The target is a YbgC/YbaW family acyl-CoA thioester hydrolase from Fusobacterium, and the starting design is a 73-residue minibinder.

Target sequence: MFQYTYQIQKEDINHGNHVGNERALVFFKKAREAWLAEKNYSELSIGEGCGIIQKSAGIEYRKQIFLQDTIDVNIIKIEVEKLFFTFFYQIYNQKGELCVEGNTKMLAYDYKNQKVRKIPNHFLKRIEEYGMES

Starting design: MSSFEKAEDFDLLLIGRKMKFVDEKIEKNPDGSETRYRWFESEPVDGRDVQYLTYTARVNPDGTVRAFFELSN

Computed backbone of the complex, before any changes:
Amino acid sequence: MFQYTYQIQKEDINHGNHVGNERALVFFKKAREAWLAEKNYSELSIGEGCGIIQKSAGIEYRKQIFLQDTIDVNIIKIEVEKLFFTFFYQIYNQKGELCVEGNTKMLAYDYKNQKVRKIPNHFLKRIEEYGMES
Amino acid sequence: MSSFEKAEDFDLLLIGRKMKFVDEKIEKNPDGSETRYRWFESEPVDGRDVQYLTYTARVNPDGTVRAFFELSN
Repeated sequence: MFQYTYQIQKEDINHGNHVGNERALVFFKKAREAWLAEKNYSELSIGEGCGIIQKSAGIEYRKQIFLQDTIDVNIIKIEVEKLFFTFFYQIYNQKGELCVEGNTKMLAYDYKNQKVRKIPNHFLKRIEEYGMES
Repeated sequence: MSSFEKAEDFDLLLIGRKMKFVDEKIEKNPDGSETRYRWFESEPVDGRDVQYLTYTARVNPDGTVRAFFELSN
């Protein structure tokens, strides 16, 4: 299971001295980008002239996250359904408490032609392998 | 105003497309929770369609939140 560790910065904090609810998307993105980079991909390049675009996201905030907290952002699974591939995440704090759960529903996207495409075959194989280690 | 106005926060969309805050609505529910709505549009770029982003969140009194973001073409 891929894990991305991040220490909360001032820019993550809202007026209530805790992480703003919207910041989860930023943390998911950081973890997703790190995993993609480890596999020699990027959000702009997953093969066959495609990058990825995010269609939707769901987020459940269970516990607040505060300045100086260290969080672990885990990509717990990647599911494929037709053209969609959905990353599922869990964020734990340094005490091992589950703070956030969520998902990002993604599509392969040809940025040059502005068109949704089938998931590139090499990338599809990579994301299907992600679940085989559990 | 939320951090959702930052381009990085909404990198759901095409590269170089910034999202502009359009409007916000907060509804109080009978159980003491709130439902918050936010709407965003991509900034105009010649030859490209405007993209719309909707944000819906239910904020409970105990601080728990369930949020959903959806891109509409």

The binder lays its fifth strand alongside a target strand, pairing its V65, A67, F69 and L71 with the backbone of target Y61, I59, A57 and K55, respectively. Binder F69 also rests against target L25, and binder R66, R38 and D9 form salt bridges with target E60, E22 and R23. In the binder's loops, F4 meets target E22 and I15 meets target L44.

All structures and binding changes described here are computational predictions, not experimental observations. Each round alters binder residues in the running best and is judged against it.

## Round 1: Positions 66 and 70

R66→E/E70→S is expected to reduce affinity, and the variant cannot be placed reliably on the target. The first change turns a salt bridge with target E60 into a potential repulsion, a plausible cause, although binder E70 also gives up slight contact with target K55 and S56.

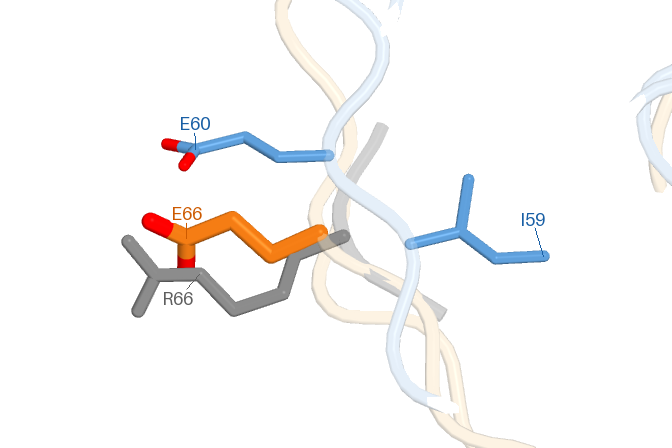
R66→E beside target I59 and E60, with the old side chain in gray, the new in orange and target residues in blue. Throughout, dashed lines are the polar contacts of just the one model drawn; only those that persist from model to model count as bonds in the text.

## Round 2: Positions 11, 13 and 64

With D11→N/L13→D/T64→I, predicted affinity is essentially unchanged, and the starting design stays. On the pairing strand, binder I64 lies against target E60, where threonine only brushed Y61 and R62. Binder residue 13 remains peripheral and residue 11 unengaged, while binder E5 gains a hydrogen bond to target N14. The added contacts bring no net benefit.

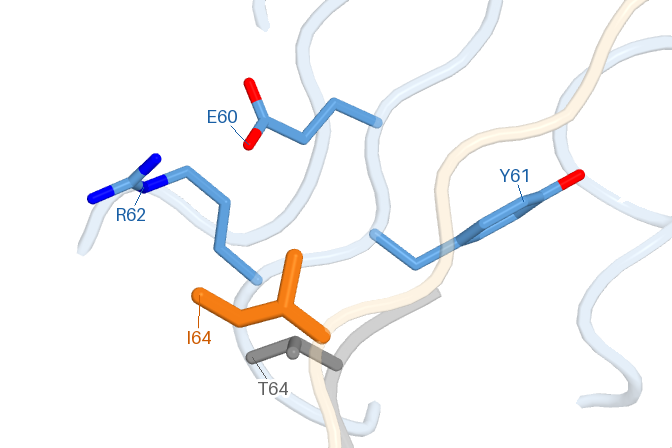
T64→I near target E60, Y61 and R62.

## Round 3: Positions 4 and 71

F4→Y/L71→E is inferior by the score, and its placement is uncertain. Binder F4 lay against target E22, and L71 against K55. Glutamate might seem a good partner for that lysine, but it offers less nonpolar surface than leucine, and the tyrosine brings a hydroxyl to accommodate. Either change could be responsible.

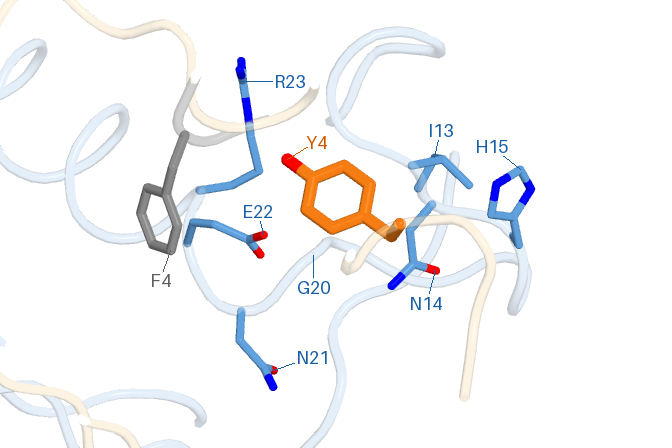
F4→Y, overlaid on the earlier pose, near target N21, E22 and R23.

## Round 4: Positions 2 and 69

Predicted affinity decreases with S2→R/F69→Y, and no dependable binding mode emerges. Binder S2 had no lasting contact, whereas F69 sat among target L25, A57 and I59. Burying a hydroxyl in this nonpolar patch is the likelier problem, though it is not tested alone.

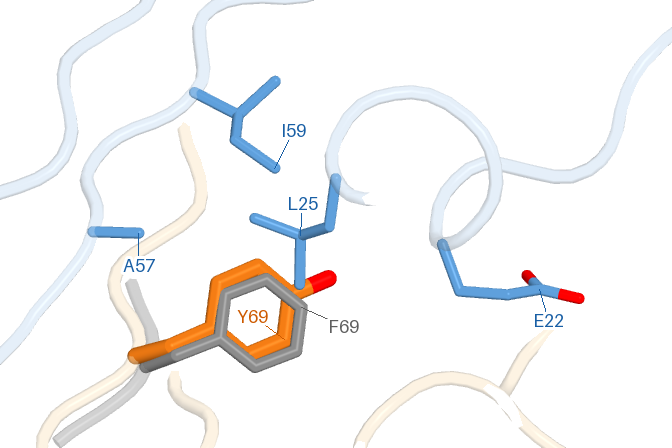
F69→Y among target E22, L25, A57 and I59.

## Round 5: Positions 15 and 66

I15→H/R66→A scores level with the running best and is not kept. Binder H15 retains the contact with target L44, reaches Y111 and hydrogen-bonds to E43, while alanine forfeits the salt bridge to target E60. Either that bridge is dispensable or the histidine compensates for it.

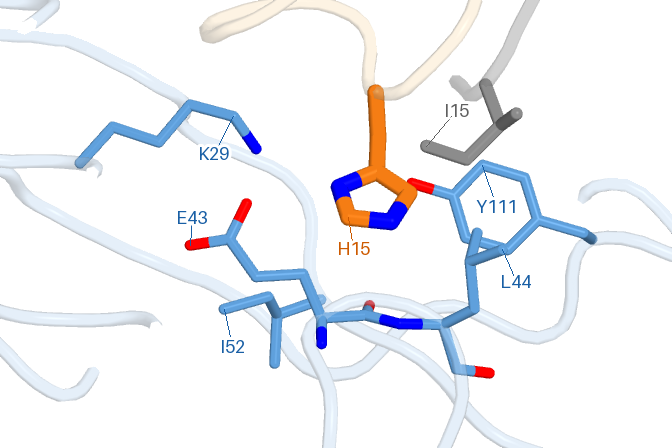
I15→H near target E43, L44 and Y111, with the old binder overlaid on the new pose.

## Round 6: Positions 2 and 12

S2→H/L12→Q is expected to reduce affinity sharply, leaving no trustworthy pose. Neither original residue touched the target consistently, so the contacts do not explain the loss.

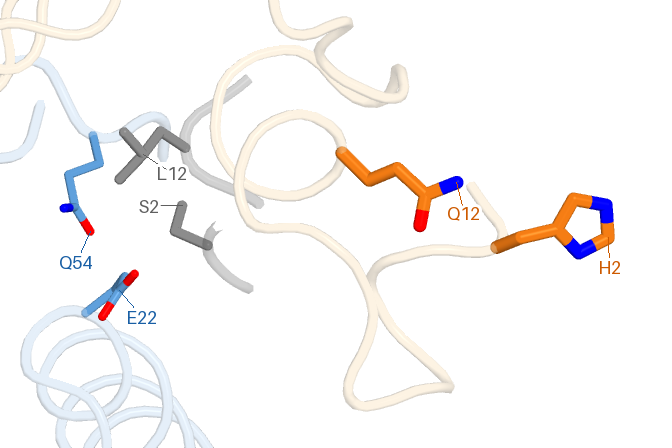
S2→H/L12→Q, overlaid on the earlier pose, with target E22 and Q54.

## Round 7: Positions 13 and 38

By the score, L13→W/R38→Y is far inferior, and the binder's position becomes uncertain. Tyrosine cannot reproduce the salt bridge from binder R38, on the third strand, to target E22. Tryptophan adds considerable bulk where leucine only grazed target I53. Lost charge pairing and crowding may both contribute.

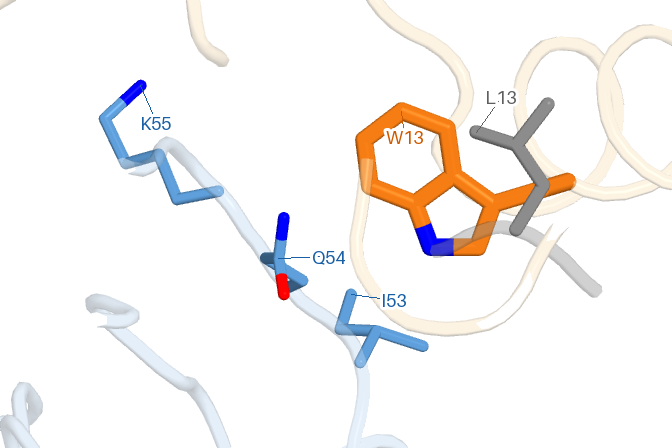
L13→W beside target I53, Q54 and K55.

## Round 8: Positions 6, 8 and 12

K6→R/E8→F/L12→K leaves predicted affinity about where it was and is set aside. None of the original residues held the target steadily. Binder F8 and K12 now just reach target R23 and K29, and binder L13 settles against target L25, apparently too little to matter.

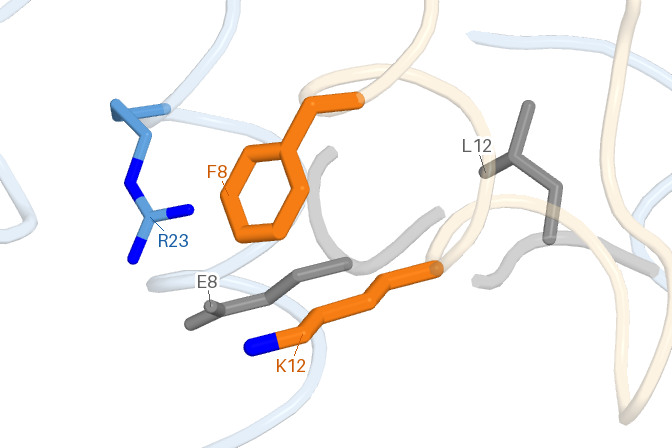
E8→F/L12→K with target R23, the old binder overlaid on the new pose.

## Round 9: Positions 66 and 68

For R66→K/F68→L, predicted affinity decreases and the complex is poorly defined. Lysine preserves the charge facing target E60 but lacks arginine's broad hydrogen-bonding group. Leucine replaces a ring that covered target S56 and A57. Both changes look conservative, and their effects cannot be separated.

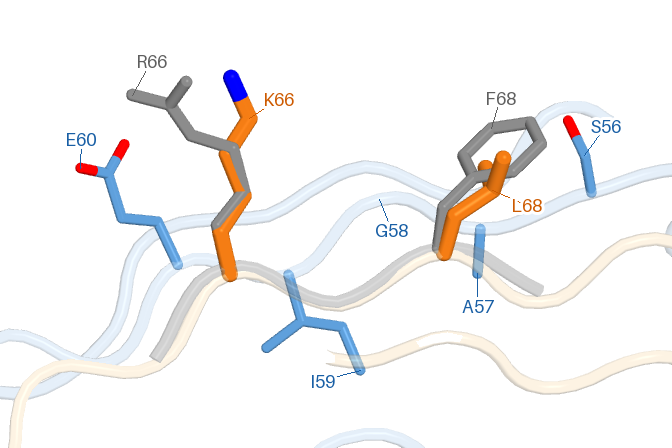
R66→K/F68→L along target S56 to E60.

## Round 10: Positions 11 and 64

The pair D11→K/T64→Y is expected to reduce affinity and yields no reliable placement. It reverses a loop charge that had no steady partner and sets a large ring where threonine skimmed target Y61 and R62. These sparse contacts identify no clear cause.

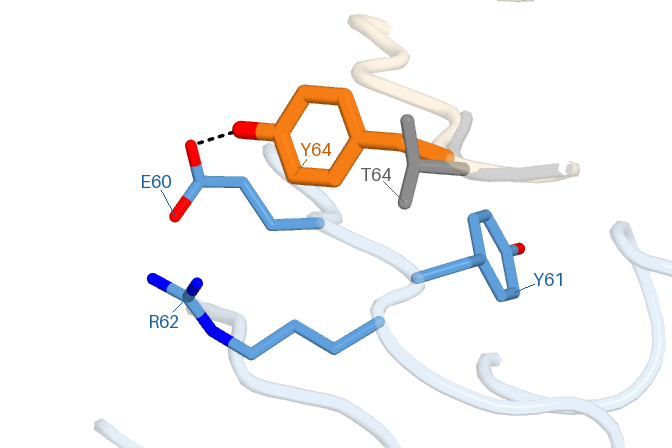
T64→Y beside target E60, Y61 and R62.

## Round 11: Positions 5 and 11

E5→D/D11→N is superior by the score and becomes the running best. Neither loop residue contacts the target steadily, before or after, but binder F10 and L12 now lie against target L25 and V26. A shorter side chain and one fewer negative charge may let the loop settle differently. D11→N also appeared in round 2 without net gain, so it cannot simply take the credit.

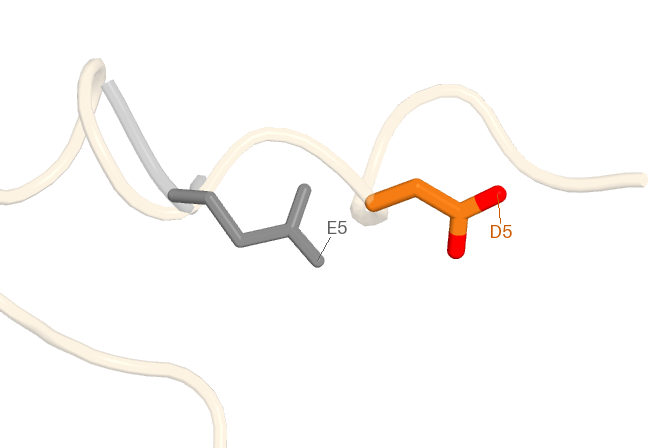
E5→D, with the old binder overlaid on the new pose and no target residue close enough to draw.

## Round 12: Positions 15, 55 and 68

Predicted affinity increases with I15→N/Y55→F/F68→N, and all three changes are carried forward. The pose shifts: binder residue 15 leaves target L44 and Y111 for I53 and Q54, where its amide can bond to the Q54 backbone. Binder N68 only skims target A57 and G58, and F55 stays out of contact.

Binder D9 trades its salt bridge with target R23 for a hydrogen bond to target H15. Binder D5 meets target N21, while F10 and L12 leave target L25. The gain may reflect this whole rearrangement.

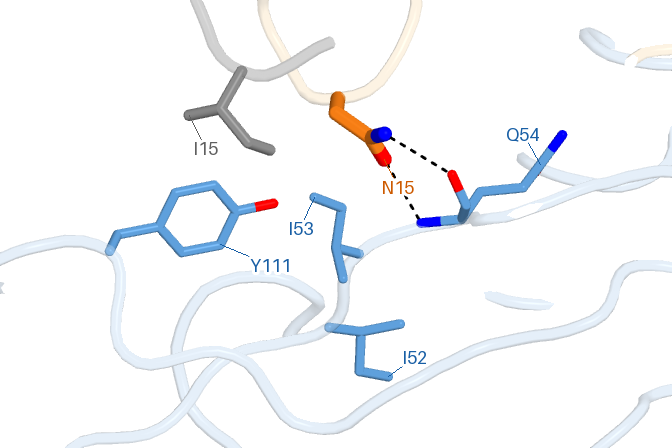
I15→N near target I53, Q54 and Y111, with the old binder overlaid on the new pose.

## Round 13: Positions 12 and 66

L12→V/R66→E is expected to reduce affinity greatly. Binder residue 12 moves from target E22 to V26, and E66 keeps only marginal contact with target I59 and E60. As in round 1, an acid replaces the arginine facing an acid, which suggests repulsion, although the valine may share the blame.

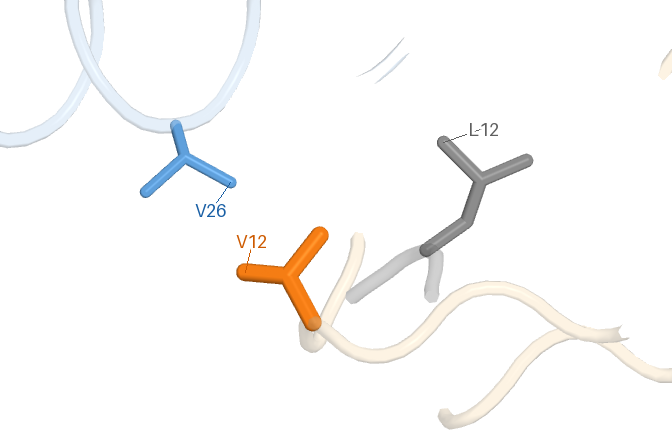
L12→V beside target V26, with the old binder overlaid on the new pose.

## Round 14: Positions 4, 48 and 49

The score finds F4→Y/R48→P/D49→G far inferior. Binder residue 4 loosens its contact with target N21, proline loses arginine's slight reach to target Y111 and Q114, and residue 49 remains unengaged. Binder D9 also lies less closely against target H15. Both variants carrying F4→Y fare poorly, but here proline and glycine could also reshape their loop.

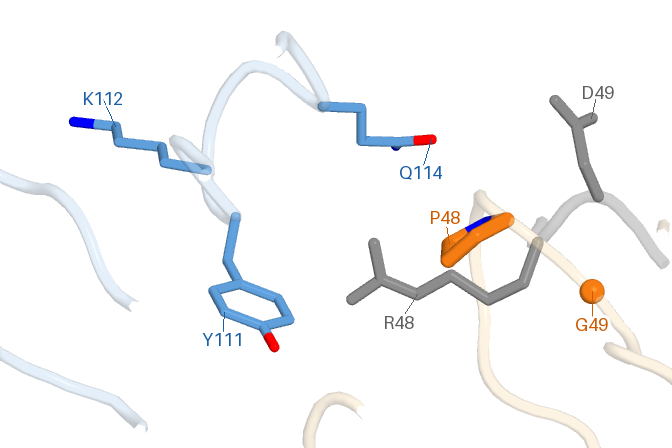
R48→P/D49→G near target Y111, K112 and Q114.

## Round 15: Positions 64 and 71

No appreciable change in affinity is predicted for T64→F/L71→Q, so the running best stands. Binder F64 covers target E60 and R62 more fully than threonine did, while binder N15 loses some contact with target Q54. Binder Q71 preserves leucine's backbone bonds and packing with target K55, suggesting that this position does not strictly need a nonpolar side chain.

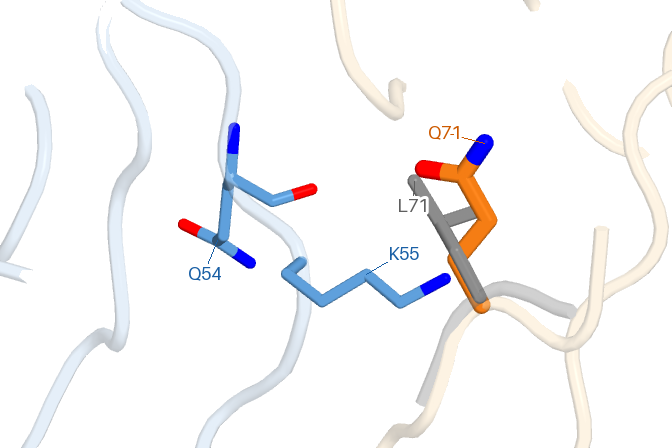
L71→Q beside target Q54 and K55.

## Round 16: Positions 3, 10 and 49

Predicted affinity decreases after S3→Q/F10→N/D49→Q. Binder F10 lay against target N21 and E22, but asparagine holds neither, and residue 3 loses its light touch on target H18. Binder D5 also loses its hydrogen bonds to target N14 and N21. A new backbone bond between binder Q49 and target Q114 seems insufficient to offset the loosened N-terminal loop.

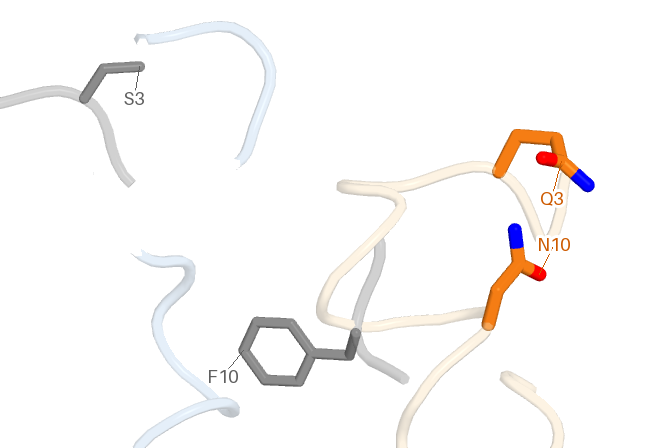
S3→Q/F10→N, with the old binder overlaid on the new pose and no target residue close enough to draw.

## Round 17: Positions 15, 65 and 66

N15→L/V65→E/R66→K is expected to reduce affinity markedly, and no convincing pose remains. Leucine cannot make asparagine's side-chain bond to the target Q54 backbone. Glutamate places a charge where valine lay against target Y61, and lysine alters the pairing with target E60. Any of these could contribute.

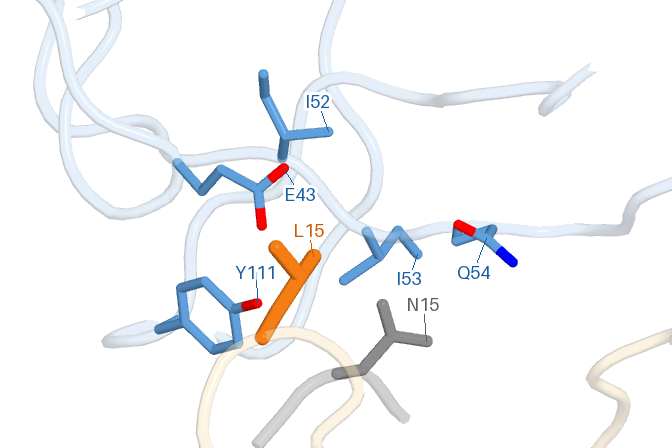
N15→L near target I53, Q54 and Y111.

## Round 18: Positions 3 and 14

With S3→G/L14→F, the design is superior by the score and replaces the running best. On the first strand, binder F14 keeps leucine's contact with target Q54 and extends to L25, a suitable nonpolar partner for the ring. Glycine gives up serine's slight contact with target H18 but may free the loop. Binder F4 now reaches target Y61 and D5 bonds to target H18, although D9 packs less against target H15. Neither change is tested alone.

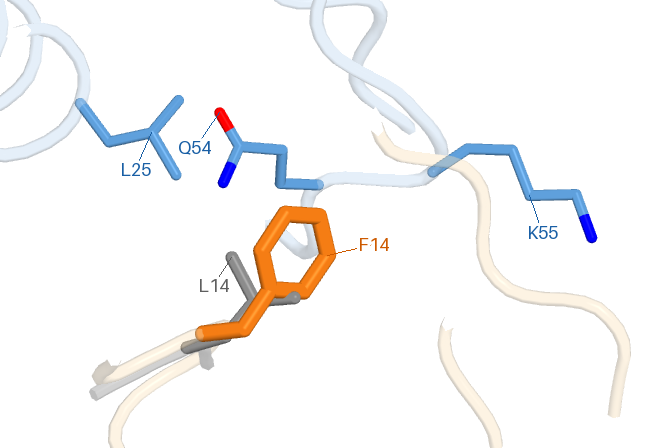
L14→F among target L25, Q54 and K55.

## Round 19: Positions 64 and 67

T64→V/A67→I proves inferior by the score and is discarded. Binder V64 meets target E60, and I67 keeps its backbone pairing while adding contacts with target N21, I59 and Y61. However, binder F4 and V65 no longer rest against target Y61, and D5 loses its bond to target H18. The larger residue at 67 may displace its neighbours.

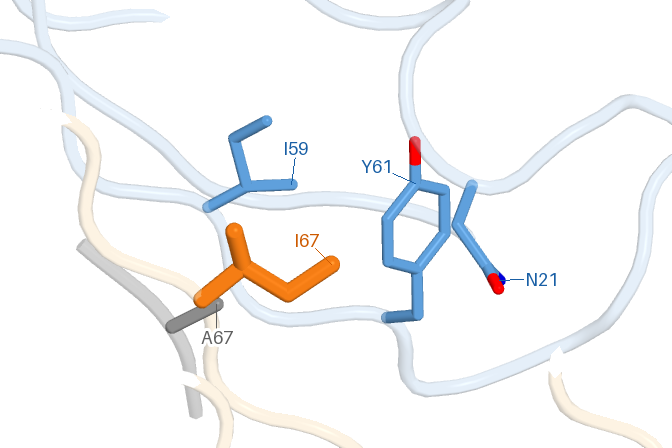
A67→I among target N21, I59 and Y61.

## What the target favors

The best design overall comes from round 18. It carries S3→G/E5→D/D11→N/L14→F/I15→N/Y55→F/F68→N, has a confidently modelled interface and is far superior to the start by the score.

Final design: MSGFDKAEDFNLLFNGRKMKFVDEKIEKNPDGSETRYRWFESEPVDGRDVQYLTFTARVNPDGTVRANFELSN

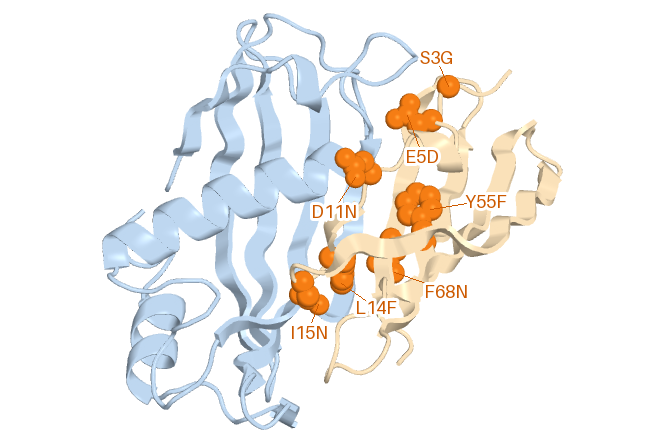
The final complex, with the target pale blue, the binder pale orange and side chains that differ from the start as orange spheres.

The predictions favor a binder strand paired with target K55 to Y61 through positions 65, 67, 69 and 71. The preferred side chains are a compact valine at 65 against target Y61, a small alanine at 67, and phenylalanine at 69 over target L25 and I59. Position 71 accepts leucine or uncharged glutamine. Arginine at 66 suits target E60, although alanine is tolerated alongside I15→H.

The binder's N-terminal region supplies a second surface. Here the predictions favor phenylalanines at 4, 10 and 14, meeting target N21 and Y61, E22, and L25 and Q54, respectively, with leucine at 12 also against target E22. Short polar side chains provide hydrogen bonds: binder D5 to target N14, H18 and N21, binder D9 to target H15, and binder N15 to the target Q54 backbone.

The predictions disfavor designs with tyrosine at 4 or 69, glutamate at 65, 66 or 71, lysine at 66, or added bulk at 67. Extra contact at 64 brings no evident reward. Because every change comes with others, these preferences remain inferences from combinations.